User: The target is the Holliday junction branch migration complex subunit RuvA, from Calditrichota.

Target sequence: MIESVRGFLLKKVPTFCVVNCSGIGIGIFISLNTYQNLGEEGSEINLLTYLHVREDALLLYGFYEESEREMFRRLISISGIGPRLTMTILSGLSVMDLRKAITSEDVDVLTRIPGIGKKTAQRVILELKEKISLSAPLTYSAIPGLSPQEKDKVNQALQALVTLGYRQTDAKNVLERTLKKLGNQVSLEDLIKYALQEF

Starting minibinder: GLKMKAMYLGGNLAYLVWDEDDDVYFAEVEELEDKYRITLYTGDDDKYRGTKYVKKTDDEELNEKRIEEVAVELTKEYKKRRNQ

The two are predicted to dock like this:
């Protein structure tokens, strides 16, 4: 896997760019939304990436933000939706508007996207509605006074505990107790370590 | 019926061809010296499905109409083959 590409932007056009990484020009497929957030040619950029491997090609897709890459991964997992159609979707709606359309089951908004018919729109809603609701940015607000960095740390700890098989509600309660004992400045690693002892 | 929209994808002009039943196709257009090459891909797996050419003329509107017709033709021919 290739997580990200950092280098100098050699060329950008809508839906495609080339980044010079120490003398290697890397072609990267991008959405229109990512294109609009790129800097000028010649500037240094950092793109999050997804490597798509085929029998006949290695294709690199690039994203300005993690939320766009996450949505890309979710969309390509749906039967009948490939990477090109996914980039069309991400060029047609912001990630925020796409999440809103899916969670509100707004078929009409989705079908305005070129290449999206009614059945495809319904499949996107069916497959993603539950997953998007569960993966909405976790806002752990049970402890007032957390900085943005501290909130992010607690959310990462929550994700780790849920990945380990704990219920989300149990993990939230344990993390609250652990933070009260250790203070808000505890490291992510210690937060997880001590939380695991509280189950 | 089939719907069609021209747009840029991956830096190239493509015609998206789809219907309400869900399948989308990408007909990529490459301009050559004396002709256009139109290449069809299926939207679910991005696999190659066929190629046709359009002779370039001085009439850009005619060229565009012929390219659109070929995009639809390629799509219909593939859908017919797929169902056999």
């Amino acid at each position: 896997m290739i997580e990200s590409v950092r280098g100098f932007l050699l060329k950008k056009v809508p839906t495609f760019c080339v980044v010079n990484c120490s003398g290697i020009g890397i072609g990267i497929f991008i959405s229109l939304n990512t294109y609009q957030n790129l800097g000028e040619e010649g500037s240094e950029i950092n793109l999050l990436t997804y490597l798509h491997v085929r029998e006949d090609a290695l294709l690199l897709y690039g994203f300005y933000e993690e939320s766009e890459r996450e949505m890309f991964r979710r969309l390509i997992s749906i039967s009948g939706i490939g990477p090109r159609l996914t980039m069309t979707i991400l060029s047609g709606l912001s990630v925020m508007d796409l999440r809103k359309a899916i969670t509100s089951e707004d078929v009409d908004v989705l079908t305005r996207i070129p290449g999206i018919g009614k059945k495809t729109a319904q499949r996107v809603i069916l497959e993603l509605k539950e997953k998007i609701s569960l993966s909405a940015p976790l806002t752990y607000s049970a402890i007032p006074g957390l900085s943005p960095q501290e909130k992010d740390k607690v959310n990462q700890a929550l994700q780790a505990l849920v990945t380990l098989g704990y219920r989300q509600t149990d993990a939230k309660n344990v993390l609250e107790r652990t933070l009260k004992k250790l203070g808000n400045q505890v490291s992510l690693e210690d937060l997880i370590k001590y939380a695991l002892q509280e189950f | 019926g089939l719907k069609m929209k021209a747009m840029y994808l991956g830096g190239n002009l493509a015609y998206l061809v789809w219907d309400e039943d869900d399948d989308v196709y990408f007909a990529e257009v490459e301009e050559l010296e004396d002709k256009y090459r139109i290449t069809l891909y299926t939207g679910d797996d991005d696999k190659y499905r066929g190629t046709k050419y359009v002779k370039k003329t001085d009439d850009e509107e005619l060229n565009e109409k012929r390219i659109e017709e070929v995009a639809v033709e390629l799509t219909k021919e593939y859908k017919k083959r797929r169902n056999q």

Expert: All structures and binding changes discussed here are computational predictions, not experimental observations.

User: What does D19R/E28Q do to the binder?

Expert: Predicted binding is greatly reduced. Binder D19 only grazes target G117, but E28, on strand 3, forms a salt bridge with target R84 that neutral glutamine cannot make. That loss is a plausible cause, though the edits come together and the mutant cannot be placed reliably.

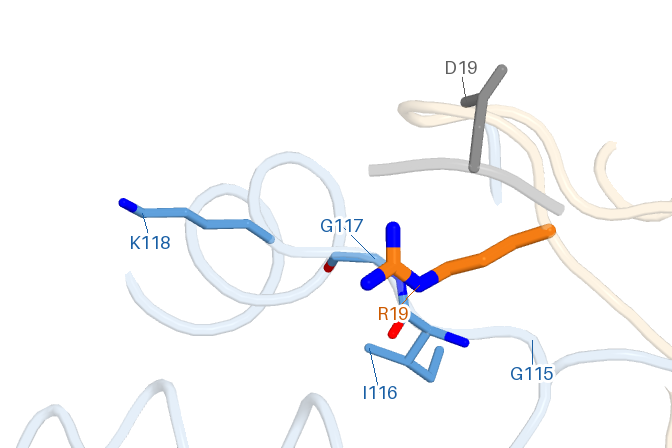
D19R overlaid on the earlier pose near target G115, I116, G117 and K118, with the old side chain gray, the new orange and target residues blue. These views use one predicted model apiece and draw its polar contacts as dashes; the text counts only contacts that most of the models share.

User: What about Y8T/G43M?

Expert: This pair is predicted to be very harmful. Binder Y8 lightly touches target T15, while G43 makes a backbone hydrogen bond with target G82. A side chain at 43 may obstruct that close approach, but the mutant's position is uncertain and Y8T could contribute.

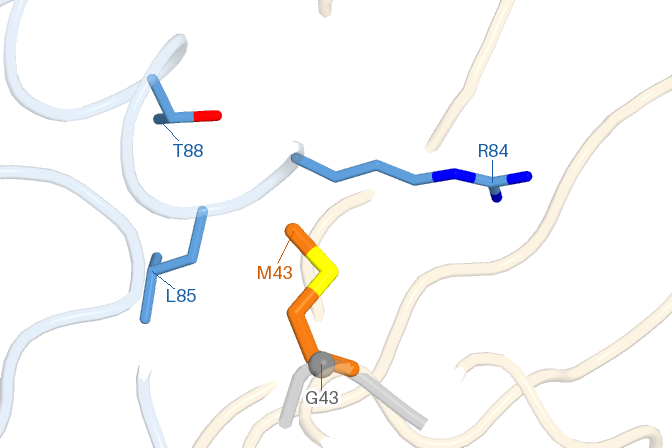
G43M beside target R84, L85 and T88.

User: And D46N?

Expert: By the model, it is far less likely to bind. Binder loop residue D46 rests against target R84, pairs with its charge and hydrogen-bonds to its backbone. No dependable complex emerges with the similarly sized asparagine, suggesting that the negative charge matters.

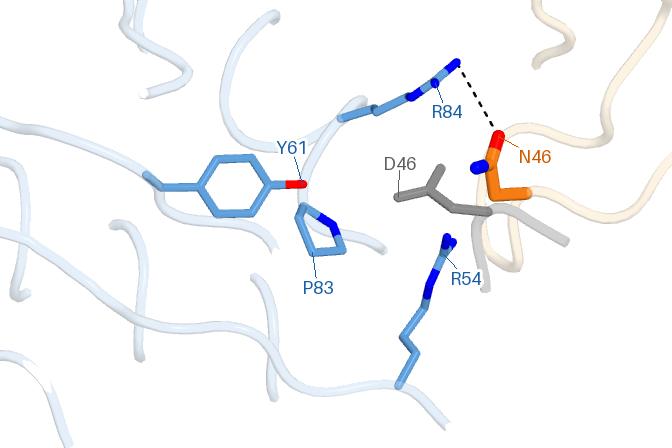
D46N among target R54, Y61, P83 and R84.

User: How does M7F fare?

Expert: It is predicted to be deleterious. Both side chains reach from strand 1 to target T88, but hydrogen bonds disappear between binder G11 and target T15, and between binder D46 and the backbone of target R84. The rigid ring may shift how the binder sits.

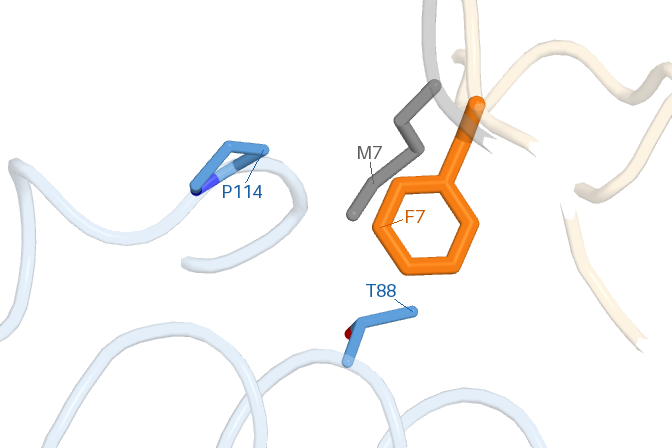
M7F with target T88 and P114.

User: What happens with G43Y?

Expert: Predicted binding is sharply reduced, and the model finds no convincing placement. This edit isolates position 43, supporting the idea that glycine's small size or flexibility lets the binder loop bond to the backbone of target G82.

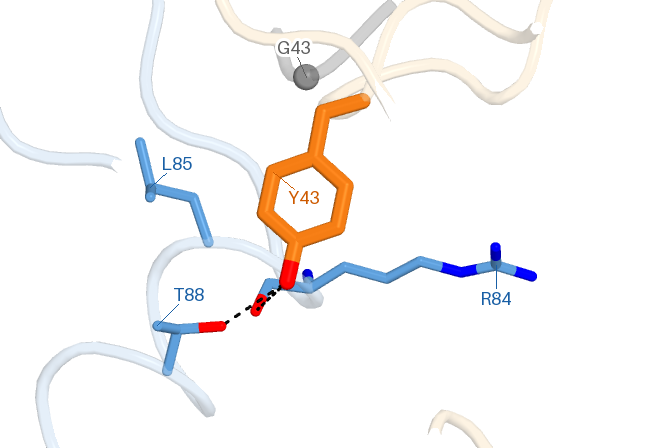
G43Y near target R84, L85 and T88.

User: And L9R?

Expert: The edit is predicted to be harmful. Binder L9, on strand 1, skims target T15, R84 and T88. Arginine reaches target F29 but brings a positive charge close to R84. Despite new contacts elsewhere, binder G11 and G43 lose their backbone hydrogen bonds, possibly because repulsion displaces the binder.

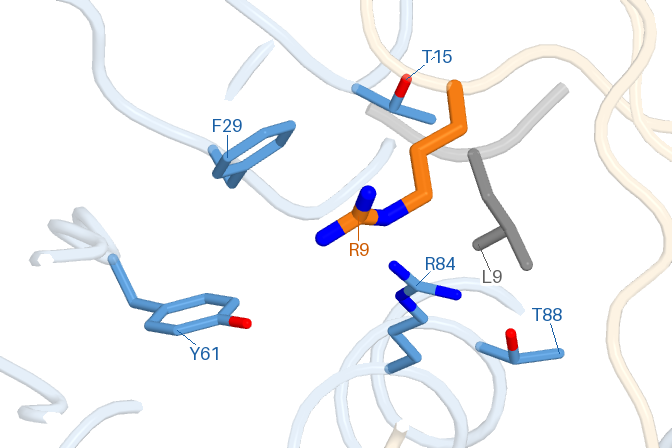
L9R amid target T15, F29, Y61, R84 and T88.

User: What does E20Q do?

Expert: Predicted binding is essentially unchanged, and the edit is not kept. Binder loop residue E20 has a backbone hydrogen bond with target K119, whereas Q20 only brushes target K118 and K119. Binder D46 also sits less snugly against target R84. The charge at 20 appears dispensable.

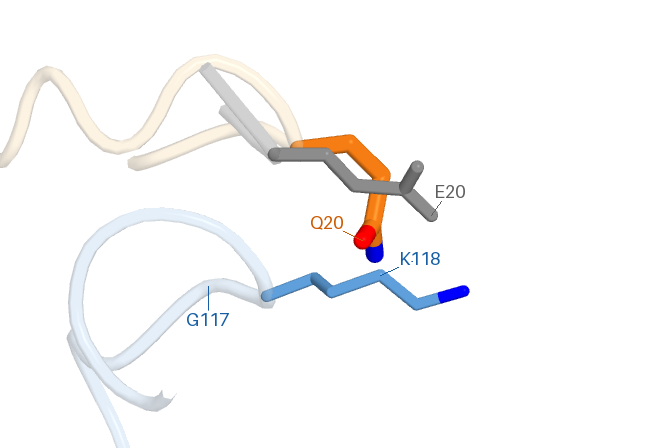
E20Q alongside target G117 and K118.

User: How about W18Y/V24P?

Expert: This mutant is less likely to bind, by the model. Binder W18, on strand 2, covers target P114 and G115, and loop residue V24 meets target L85 and G115. Tyrosine offers less surface and proline constrains the backbone, so either could be responsible. The new contacts are too uncertain to interpret.

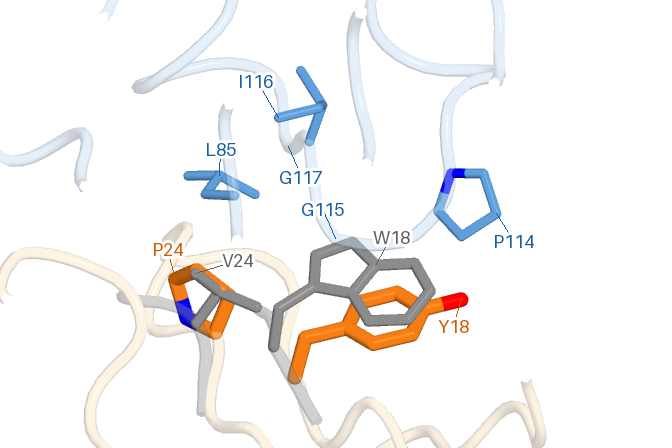
W18Y/V24P with target L85, P114, G115, I116 and G117.

User: And E28R?

Expert: It is predicted to be strongly deleterious. The edit turns a salt-bridge partner of target R84 into a like charge, and no reliable binding arrangement results. Together with D46N, this suggests that R84 needs both of the binder's nearby acids.

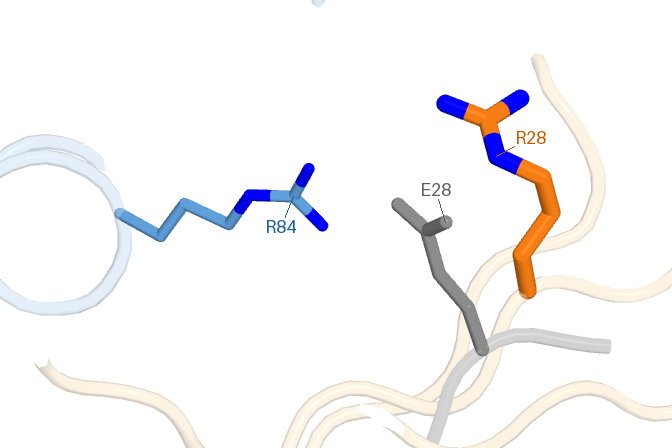
E28R next to target R84.

User: What about M7I?

Expert: This edit is predicted to be roughly neutral, so the starting sequence remains the best design so far. Isoleucine makes only faint contact with target T88, where methionine lies against it. Close packing there seems to contribute little.

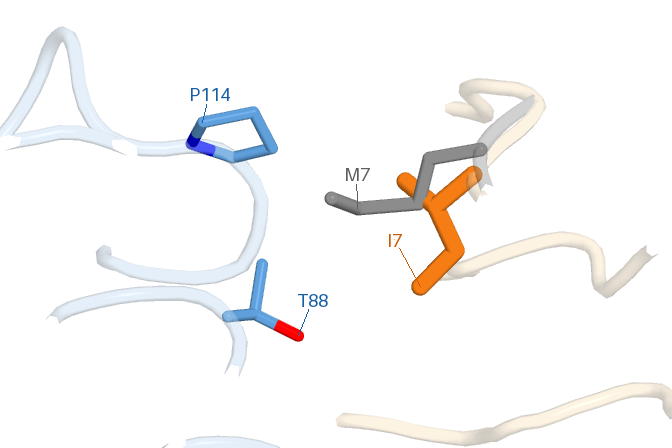
M7I near target T88 and P114.

User: What does K5H do?

Expert: Predicted binding is improved, making this the best design so far. On binder strand 1, histidine lies against target P114 just as lysine does. A ring may suit proline's surface better than a flexible, charged chain, but the contacts themselves do not explain the gain.

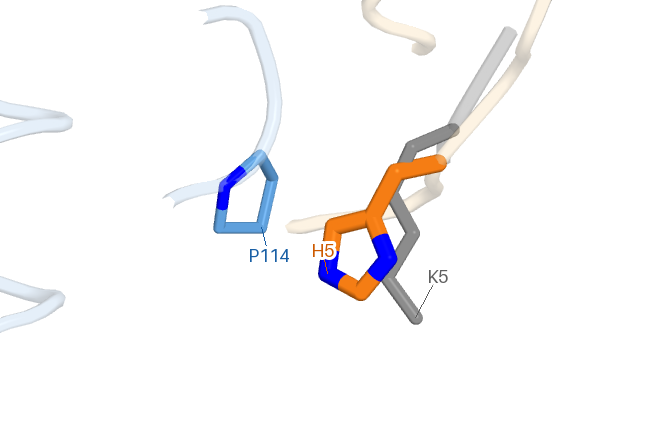
K5H beside target P114.

User: With K5H carried forward, how does V24F fare?

Expert: The model makes it much less likely to bind. Phenylalanine keeps valine's contact with target L85 but loses G115. Binder F26 parts from target L85, binder Y41 from target R84, and binder G43 loses its bond to target G82. A new salt bridge from binder D46 to target R54 does not compensate. The ring is probably too bulky for this spot.

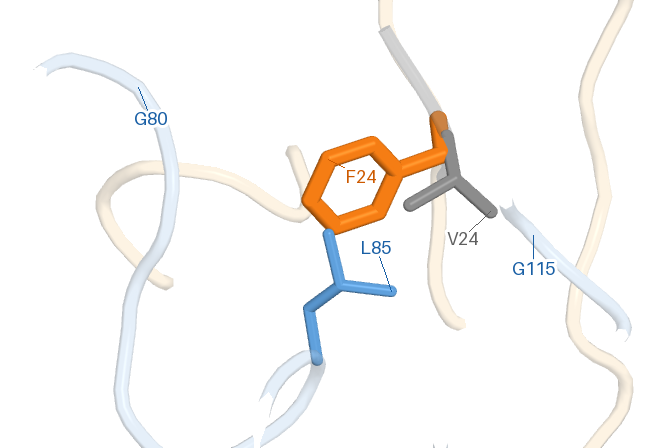
V24F among target G80, L85 and G115.

User: And V24T?

Expert: It is predicted to be beneficial and joins K5H in the best design so far. Threonine has nearly valine's shape and keeps the contacts with target L85 and G115, while its hydroxyl adds a hydrogen bond to the G115 backbone. That bond, without extra bulk, plausibly explains the gain. Elsewhere, binder L9 meets target M87, binder D23 pairs with target K119, and binder L16 trades target P114 for G115.

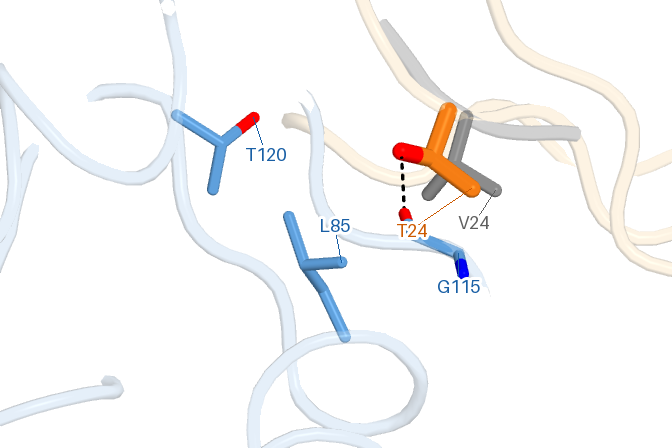
V24T with target L85, G115 and T120.

User: What happens on adding L16F/F26W?

Expert: Predicted binding is greatly reduced, so neither edit stays. On binder strand 2, F16 adds target R84 and L85 to leucine's contacts with T88 and G115. On strand 3, W26 keeps target R84 but loses L85. Binder L9, G11 and Y41 also lose interactions. The larger side chains may wedge the surfaces apart, though their effects cannot be separated.

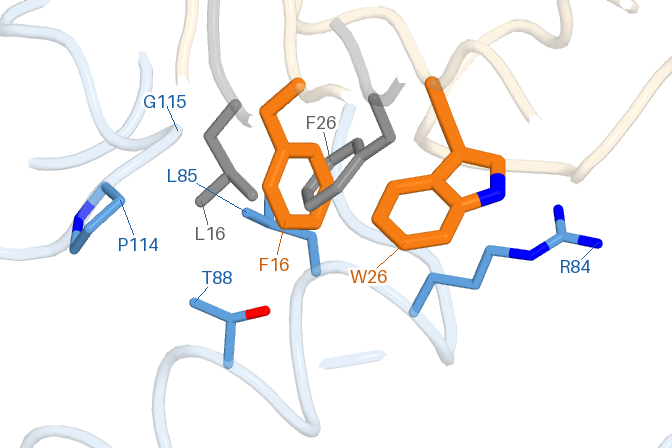
L16F/F26W amid target R84, L85, T88, P114 and G115.

User: And M7Q/D44K?

Expert: The pair is predicted to be helpful and is kept. Binder Q7 only grazes target T88 and P114, loosening methionine's contact with T88. Binder loop residue K44, like D44, sits against target G80 and forms backbone hydrogen bonds with I81 and G82. Binder L16 loses target T88, and binder D23 its salt bridge to target K119. These contacts do not account for the improvement, and neither edit can be credited alone.

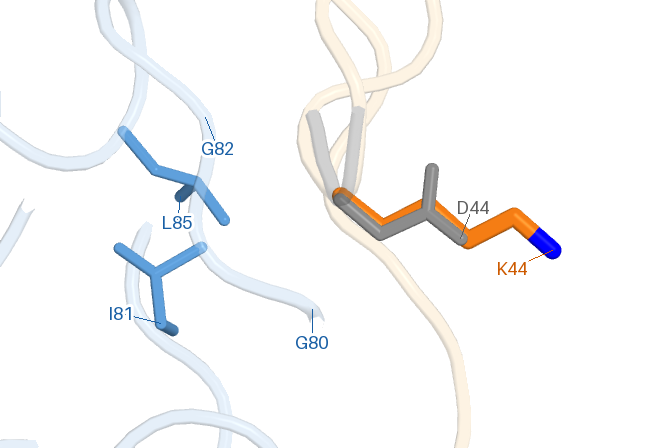
D44K beside target G80, I81, G82 and L85.

User: Which design is best overall?

Expert: K5H/M7Q/V24T/D44K, whose predicted binding is greatly improved over the start and whose interface is modelled with confidence.

Final sequence: GLKMHAQYLGGNLAYLVWDEDDDTYFAEVEELEDKYRITLYTGKDDKYRGTKYVKKTDDEELNEKRIEEVAVELTKEYKKRRNQ

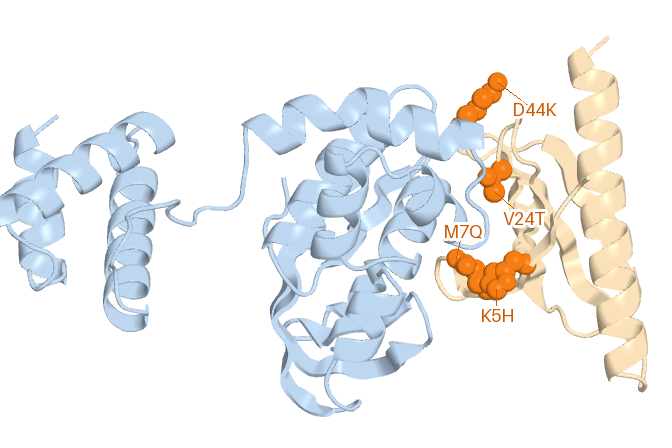
The final complex, with the target pale blue, the binder pale orange and side chains that differ from the start as orange spheres.

User: What does this target want from a binder?

Expert: The predictions favor surrounding target R84 with acids at binder positions 28 and 46 and the aromatic rings of F26 and Y41. They favor covering target P114 and G115 with binder H5, L16 and W18, plus a small hydrogen-bonding threonine at 24.

Backbone hydrogen bonds also carry the modelled interface: binder residues 9 to 11 with target T15, binder 43 and 44 with target I81 and G82, and binder 20 with target K118 and K119. In the binder, glycine is favored at 43, while 20 tolerates glutamine, 7 tolerates isoleucine, and Q7 and K44 do well together.

The predictions argue against neutralizing the acids around target R84, placing positive charge near it at binder 9 or 28, adding bulky rings at 7, 24 or 43, and enlarging 16 and 26 together.